# Fitting a minibinder to the strands and helix of HicB

The surface we are covering belongs to the pilus assembly protein HicB from Pseudomonas. It has a stretch of strands rich in arginine and, beside it, a helical face bearing tyrosine and glutamates. Every structure and binding effect we discuss comes from computation rather than measurement.

Here is the target: MNNRHRKIWEAIYHTPTSATVVFADIEALVVHLGGQVLERQGSRVKLVLREAQWRCHRPHPGKEAKKYQVEEAREFFQRAGVEL

And here is our starting minibinder, 69 residues long: GISDEAFSRMEEFAHRQRRILKRLPSPRVRRIIRRRLIRMARANRATREDYENFRDRIFGEGEPDDYNQ

A model of the two together, with the target as the first chain:
Amino acid sequence: MNNRHRKIWEAIYHTPTSATVVFADIEALVVHLGGQVLERQGSRVKLVLREAQWRCHRPHPGKEAKKYQVEEAREFFQRAGVEL
Amino acid sequence: GISDEAFSRMEEFAHRQRRILKRLPSPRVRRIIRRRLIRMARANRATREDYENFRDRIFGEGEPDDYNQ
């Protein structure tokens, strides 16, 4: 397990929900875990990991995921059955 | 189709409705949220695919309402 990916995971699960998680870091973590990032129209993406899917958008402007997106990422990992 | 801004609004809306439903899981609340979702989807010109995605996110897989009946 890459130390950077573990730090990203820990940031996603930090309580209270962080406003500083970079959305691209969530994407990188998904790919590291064996998933895919599928680009759709505009800023939309579909993240796929095992049997789980998460349709969302890359934030704009800025690079930080919204707090609700960080919470959605936790649910996505739970649906995928993945833990670090 | 649905704009990026509308998608973002629907995304945040769906998240809020799921939190409400987790706290207040009743048939009445499900009906209220279903009505809100349909209005929100119509106002934002969501595709049927987008609507079904947000519906499933809020309610989970189970008893989908029949949108065409």

The binder meets HicB mainly through its first and third helices. A script chooses the replacements, and each variant is built on the current lead and compared with it. Target residues are always labelled as such; all others belong to the binder.

## I2V, D4A, F7Y and H15F

I2, D4 and F7 all contact target R44, D4 through a salt bridge, while H15 hydrogen-bonds to target E71 and E72. With all four replaced, predicted binding is weaker. No reliable pose emerges, so we can only suspect that losing the polar groups of D4 and H15 contributes.

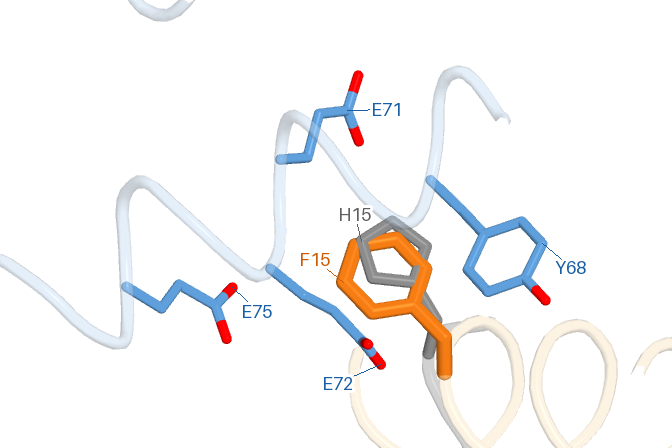
H15F is shown beside target Y68, E71, E72 and E75, with the old side chain gray, the new one orange and target residues blue. These views use one predicted model apiece and draw its polar contacts as dashes; a bond that most other predictions lack is treated as absent in the text.

## S3D, D4H, H15K and D50E

S3 and D50 graze target R44, D4 pairs with it, and H15 rests against target Y68 and E71. This variant is a far poorer predicted binder. Its placement is uncertain, though histidine at position 4 would presumably give up the salt bridge.

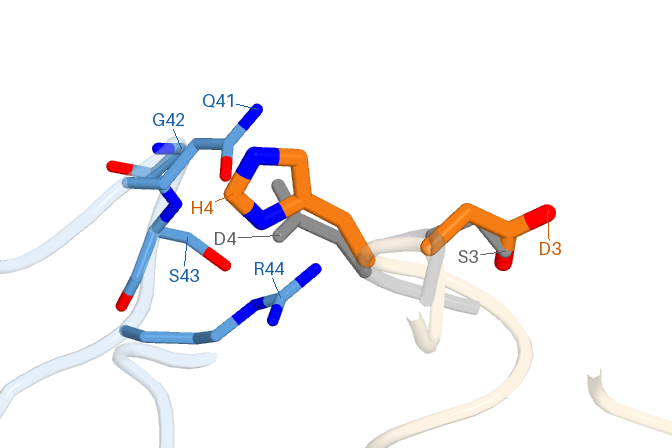
D4H and S3D are overlaid on the earlier pose, near target Q41, G42, S43 and R44.

## K22R, P27A, R45G and N68D

K22, on the first helix, forms a salt bridge with target E75; the other three make no lasting contact. Predicted affinity is essentially unchanged, and the starting design remains the current lead. Arginine keeps the bridge, suggesting that either positive side chain serves, while F7 slips off target R55.

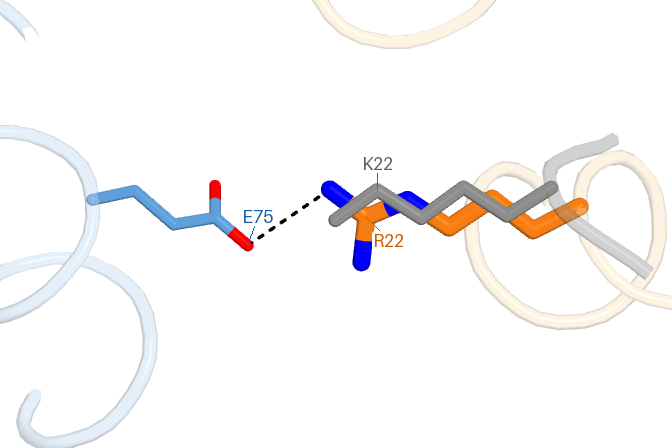
K22R appears with target E75.

## I2W, E11A and E49Q

The backbone of I2 hydrogen-bonds to target R44, E11 hydrogen-bonds to target H57 and Y68, and E49 pairs with target R55. The modelled interaction gets weaker, and no dependable pose results. Removing acids that face a largely basic region is a plausible cause.

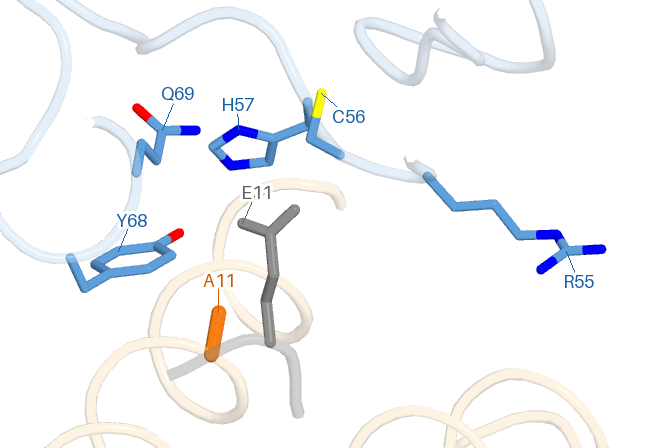
E11A is shown among target R55, C56, H57, Y68 and Q69.

## M10F, K22R, N53W and Y67F

N53, on the third helix, leans against target R55, and K22 pairs with target E75. M10 and Y67 have no steady partner on HicB. Predicted binding is stronger, and all four replacements enter the current lead.

W53 spreads across target Q53, W54 and R55, and R22 keeps the salt bridge. Nearby, D50 gains a bridge to target R55, while R57 loses its hydrogen bond to that residue's backbone and approaches target R79. The broad tryptophan ring probably helps by covering more of the strand, although this variant does not isolate it.

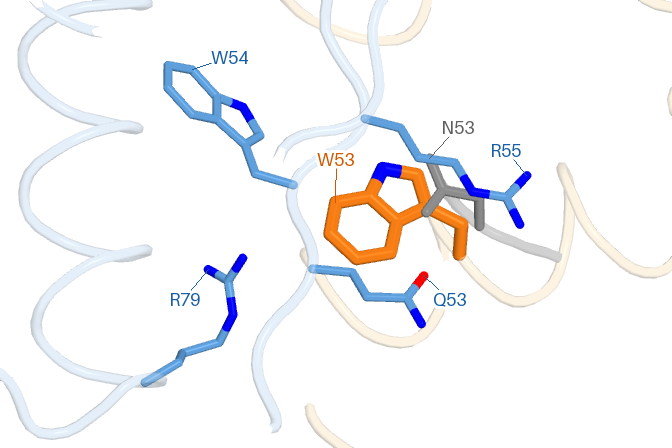
N53W is drawn with target Q53, W54, R55 and R79.

## I2V, H15E and E49L

I2 makes its backbone hydrogen bond to target R44, H15 touches target Y68, E71 and E72, and E49 bridges to target R55. These replacements are predicted to destabilize the complex greatly. Without a trustworthy pose we reason from chemistry: E15 would put an acid among acids, and leucine cannot form a salt bridge.

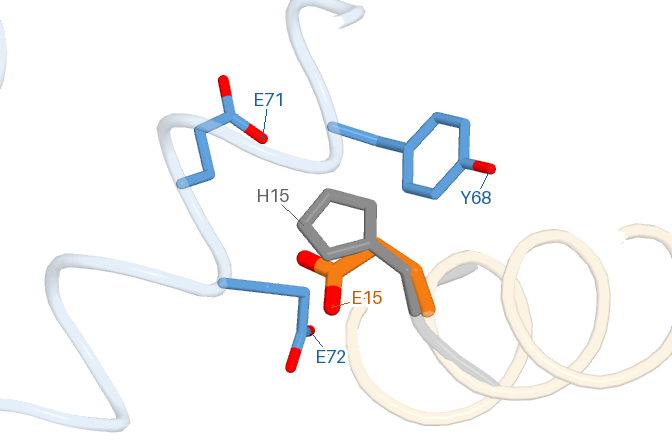
H15E is laid onto the earlier pose beside target Y68, E71 and E72.

## P27A and R36E

Both positions lie in the second helix, and neither consistently touches HicB. The variant is a better predicted binder and becomes the current lead.

The new residues make no steady contact either, but the pose shifts. F7 reaches target H57 and W53 reaches target R40, while I2, S3 and D4 lose their bonds to target R44. Direct contacts at the replaced sites cannot explain the gain. Perhaps alanine steadies the helix, or the reduced positive charge suits the basic strands.

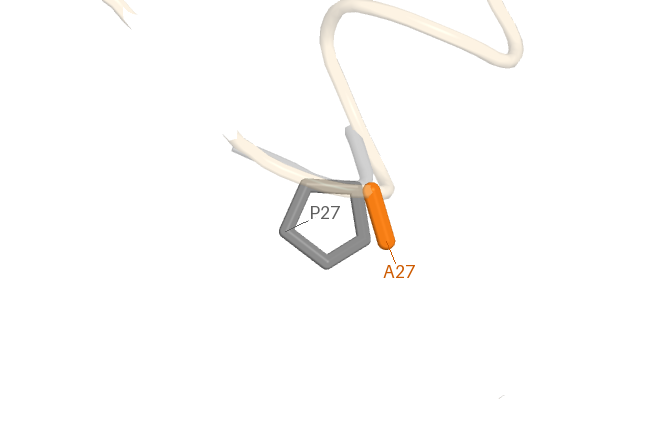
P27A is shown with the old binder laid onto the new pose and no target residue close enough to draw.

## D4E and P25D

In the current lead, neither D4 nor the loop residue P25 holds on to the target. Predicted binding stays about level, so neither replacement is kept. The new side chains also find no lasting partner, which probably explains the lack of effect.

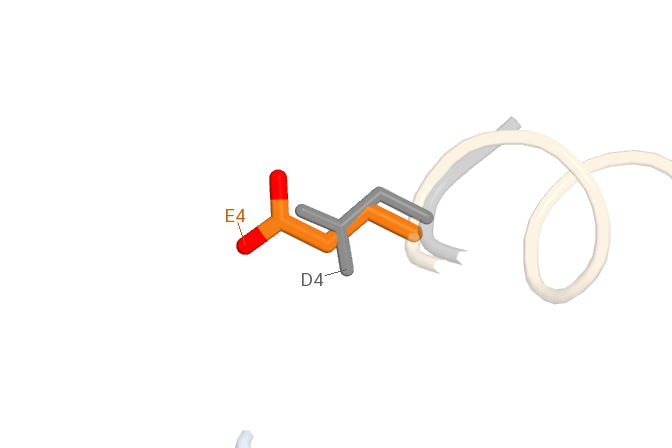
D4E appears with no target residue near enough to include.

## D4E, R23A and T47D

D4 and R23 sit in the first helix and T47 in a loop, all without steady target contact. Predicted affinity is higher, and we carry all three replacements forward.

E4 just brushes target H60, and R22 now nestles against its partner, target E75. These small changes hardly explain the result, and D4E made no evident difference alongside P25D. R23A and T47D both make the binder more negative, which may suit the basic strands.

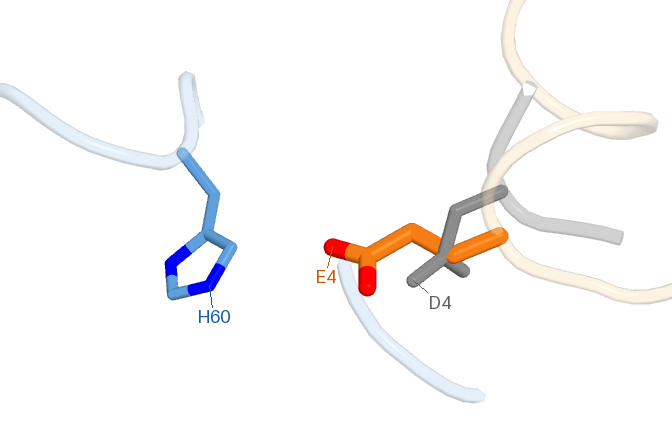
D4E is shown near target H60.

## R22K, D50E and W53N

R22 pairs with target E75 and D50 with target R44, while W53 now lies across target R40, R44, V45, K46 and R55. The modelled interaction gets much weaker, and the binder cannot be placed with confidence. Lysine and arginine looked interchangeable at position 22 earlier, so suspicion falls on the lost tryptophan, though D50E may contribute.

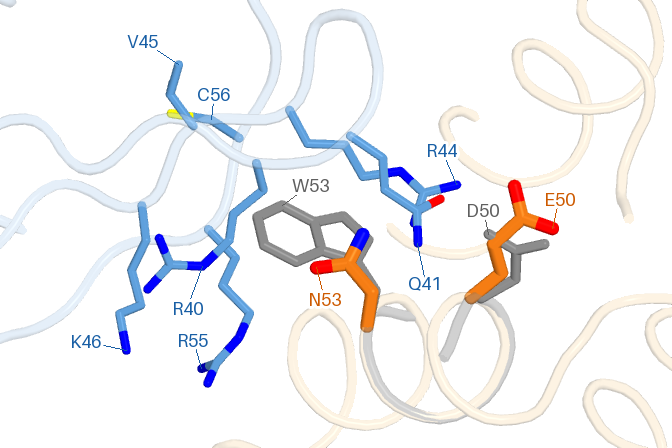
W53N and D50E are superimposed on the earlier pose, near target R40, R44, V45, K46 and R55.

## E4D, H15R, E52Y and W53N

E4 grazes target H60, H15 rests on target Y68, E52 has no regular partner, and W53 covers the strands. Predicted affinity is far lower. There is no settled pose to inspect, but asparagine is probably too small to cover the same surface, and the other replacements could add to the cost.

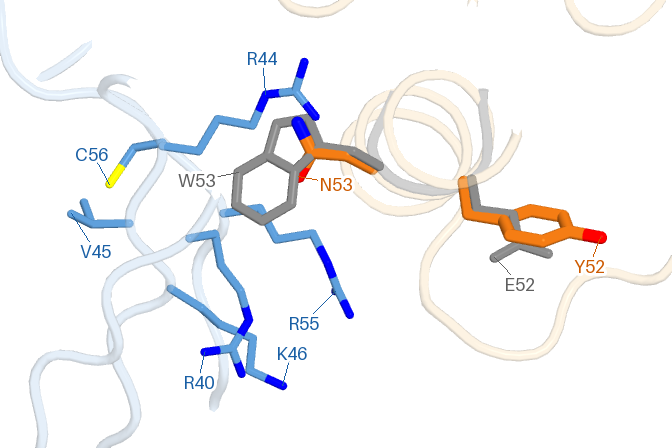
W53N and E52Y are placed on the earlier pose with target R40, R44, V45, K46 and R55.

## H15V, R22N and E61D

H15 touches target Y68, R22 bridges to target E75, and the loop residue E61 lies along target R55 in a salt bridge. Here predicted binding is much weaker.

V15 still touches the tyrosine, and D61 keeps its bridge but loses the close packing. N22, short and neutral, no longer holds the target, and neighbouring R18 loses its bridges to target E72 and E75. The likeliest explanation is this loss of charge pairing along the target helix.

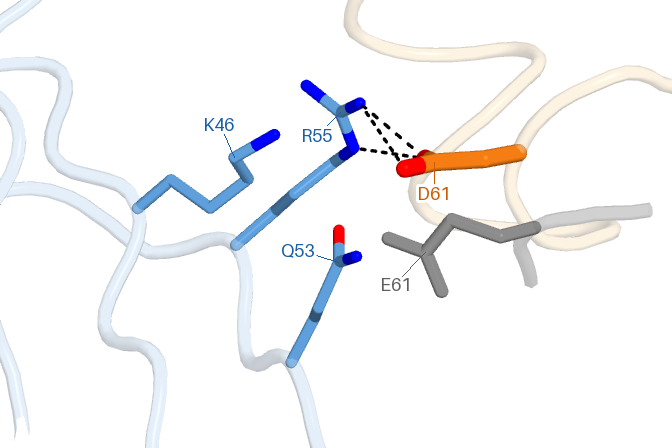
E61D is drawn beside target K46, Q53 and R55.

## E4D, H15F, W53N and P64E

E4 skims target H60, H15 meets target Y68, and W53 sits over the strands, while P64 lies in a loop without steady contact. The result is a much poorer predicted binder, with no convincing pose. Losing the tryptophan is again a likely cause, although H15F also appeared in an earlier variant with weaker predicted binding.

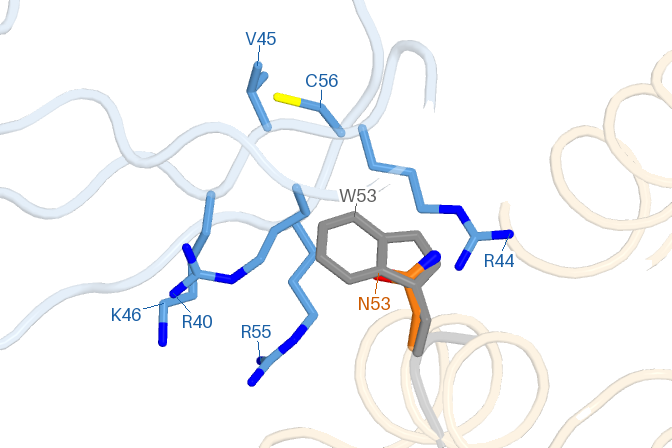
W53N is overlaid on the earlier pose among target R40, R44, V45, K46 and R55.

## R57Y and E61S

R57 links the two parts of the site, hydrogen-bonding to the backbone of target R55 and pairing with target E72. E61 pairs with the side chain of target R55. Replacing both is predicted to destabilize the complex severely. The pose is unresolved, but neither tyrosine nor serine carries a charge, so lost salt bridges are a reasonable explanation.

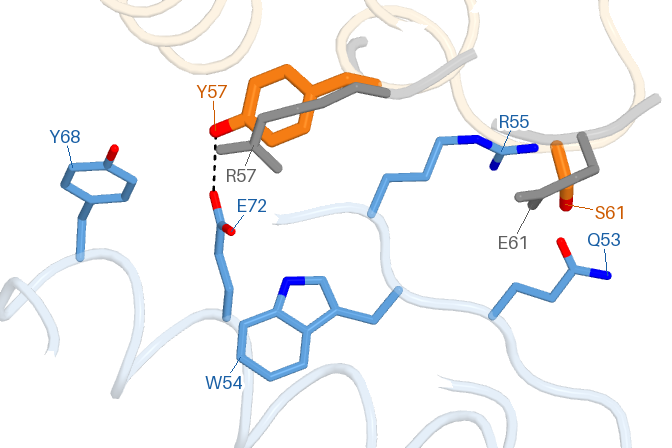
R57Y and E61S appear with target Q53, W54, R55, Y68 and E72.

## L37F and W53H

L37, in the second helix, has no sustained contact with HicB, whereas W53 presses against its strands. Predicted affinity is sharply lower, and the binder's position is uncertain. Histidine's smaller, more polar ring may be a poor substitute for tryptophan, though F37 could also disturb the binder's own fold.

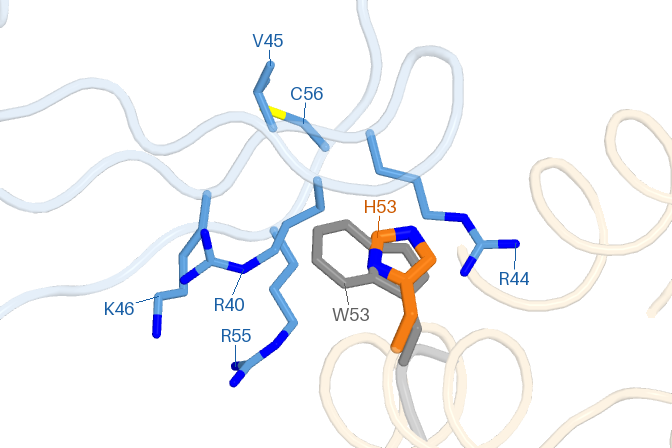
W53H is set onto the earlier pose beside target R40, R44, V45, K46 and R55.

## E4W, H15Y and D56A

E4 lightly touches target H60, H15 lies against target Y68, and D56, on the third helix, forms a salt bridge with target R55. With these replacements, the modelled interaction gets far weaker.

W4 and Y15 keep much the same contacts as their predecessors. A56 still touches target R55 but cannot pair with its charge, and R22 fits less closely against target E75. The missing bridge is the most plausible cause, and a new contact between W53 and target C56 evidently does not compensate.

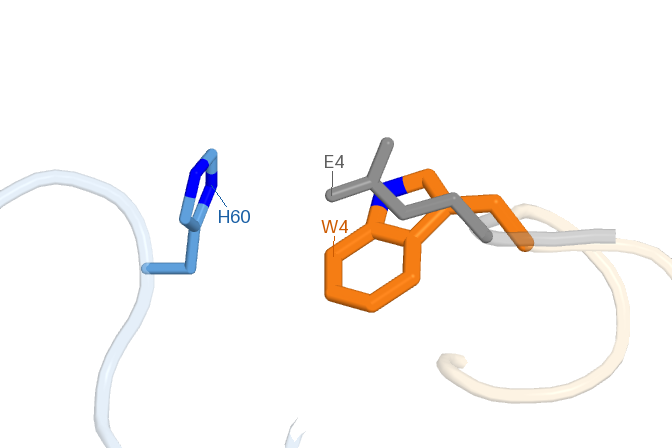
E4W is shown with target H60.

## The resulting design

The best design overall is the variant that added D4E, R23A and T47D, on top of M10F, K22R, N53W, Y67F, P27A and R36E. Its predicted binding is far stronger than that of the starting design, and its interface is modelled with confidence.

Its sequence is: GISEEAFSRFEEFAHRQRRILRALPSARVRRIIRRELIRMARANRADREDYEWFRDRIFGEGEPDDFNQ

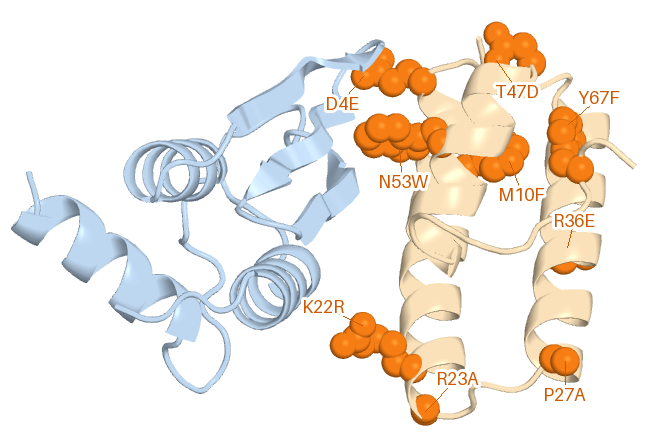
The whole final complex shows the target in pale blue and the binder in pale orange, with side chains that differ from the start as orange spheres.

## What HicB wants from a binder

Over the strands, the predictions favor a large aromatic side chain with acids nearby. W53 lies across target R40, R44, V45, K46 and R55, where the long arginine and lysine side chains offer surface for a flat ring. D50 pairs with target R44, and D56 and E61 with target R55.

Along the target helix, they favor long, positive side chains. R18 pairs with target E72 and E75, and arginine or lysine at position 22 reaches target E75. R57 connects target E72 to the strand backbone. Between these regions, F7 rests against target R44 and H57, E11 hydrogen-bonds to target Y68, and H15 lies against the same tyrosine. Away from the interface, a less positive binder may also help.

The predictions argue against shrinking W53 or removing the charges at positions 11, 22, 56, 57 and 61. Every variant that replaces H15 also has lower predicted affinity. Because replacements always came in groups, each of these preferences remains an inference, but together they favor keeping the tryptophan on the strands and meeting each charged patch with its opposite.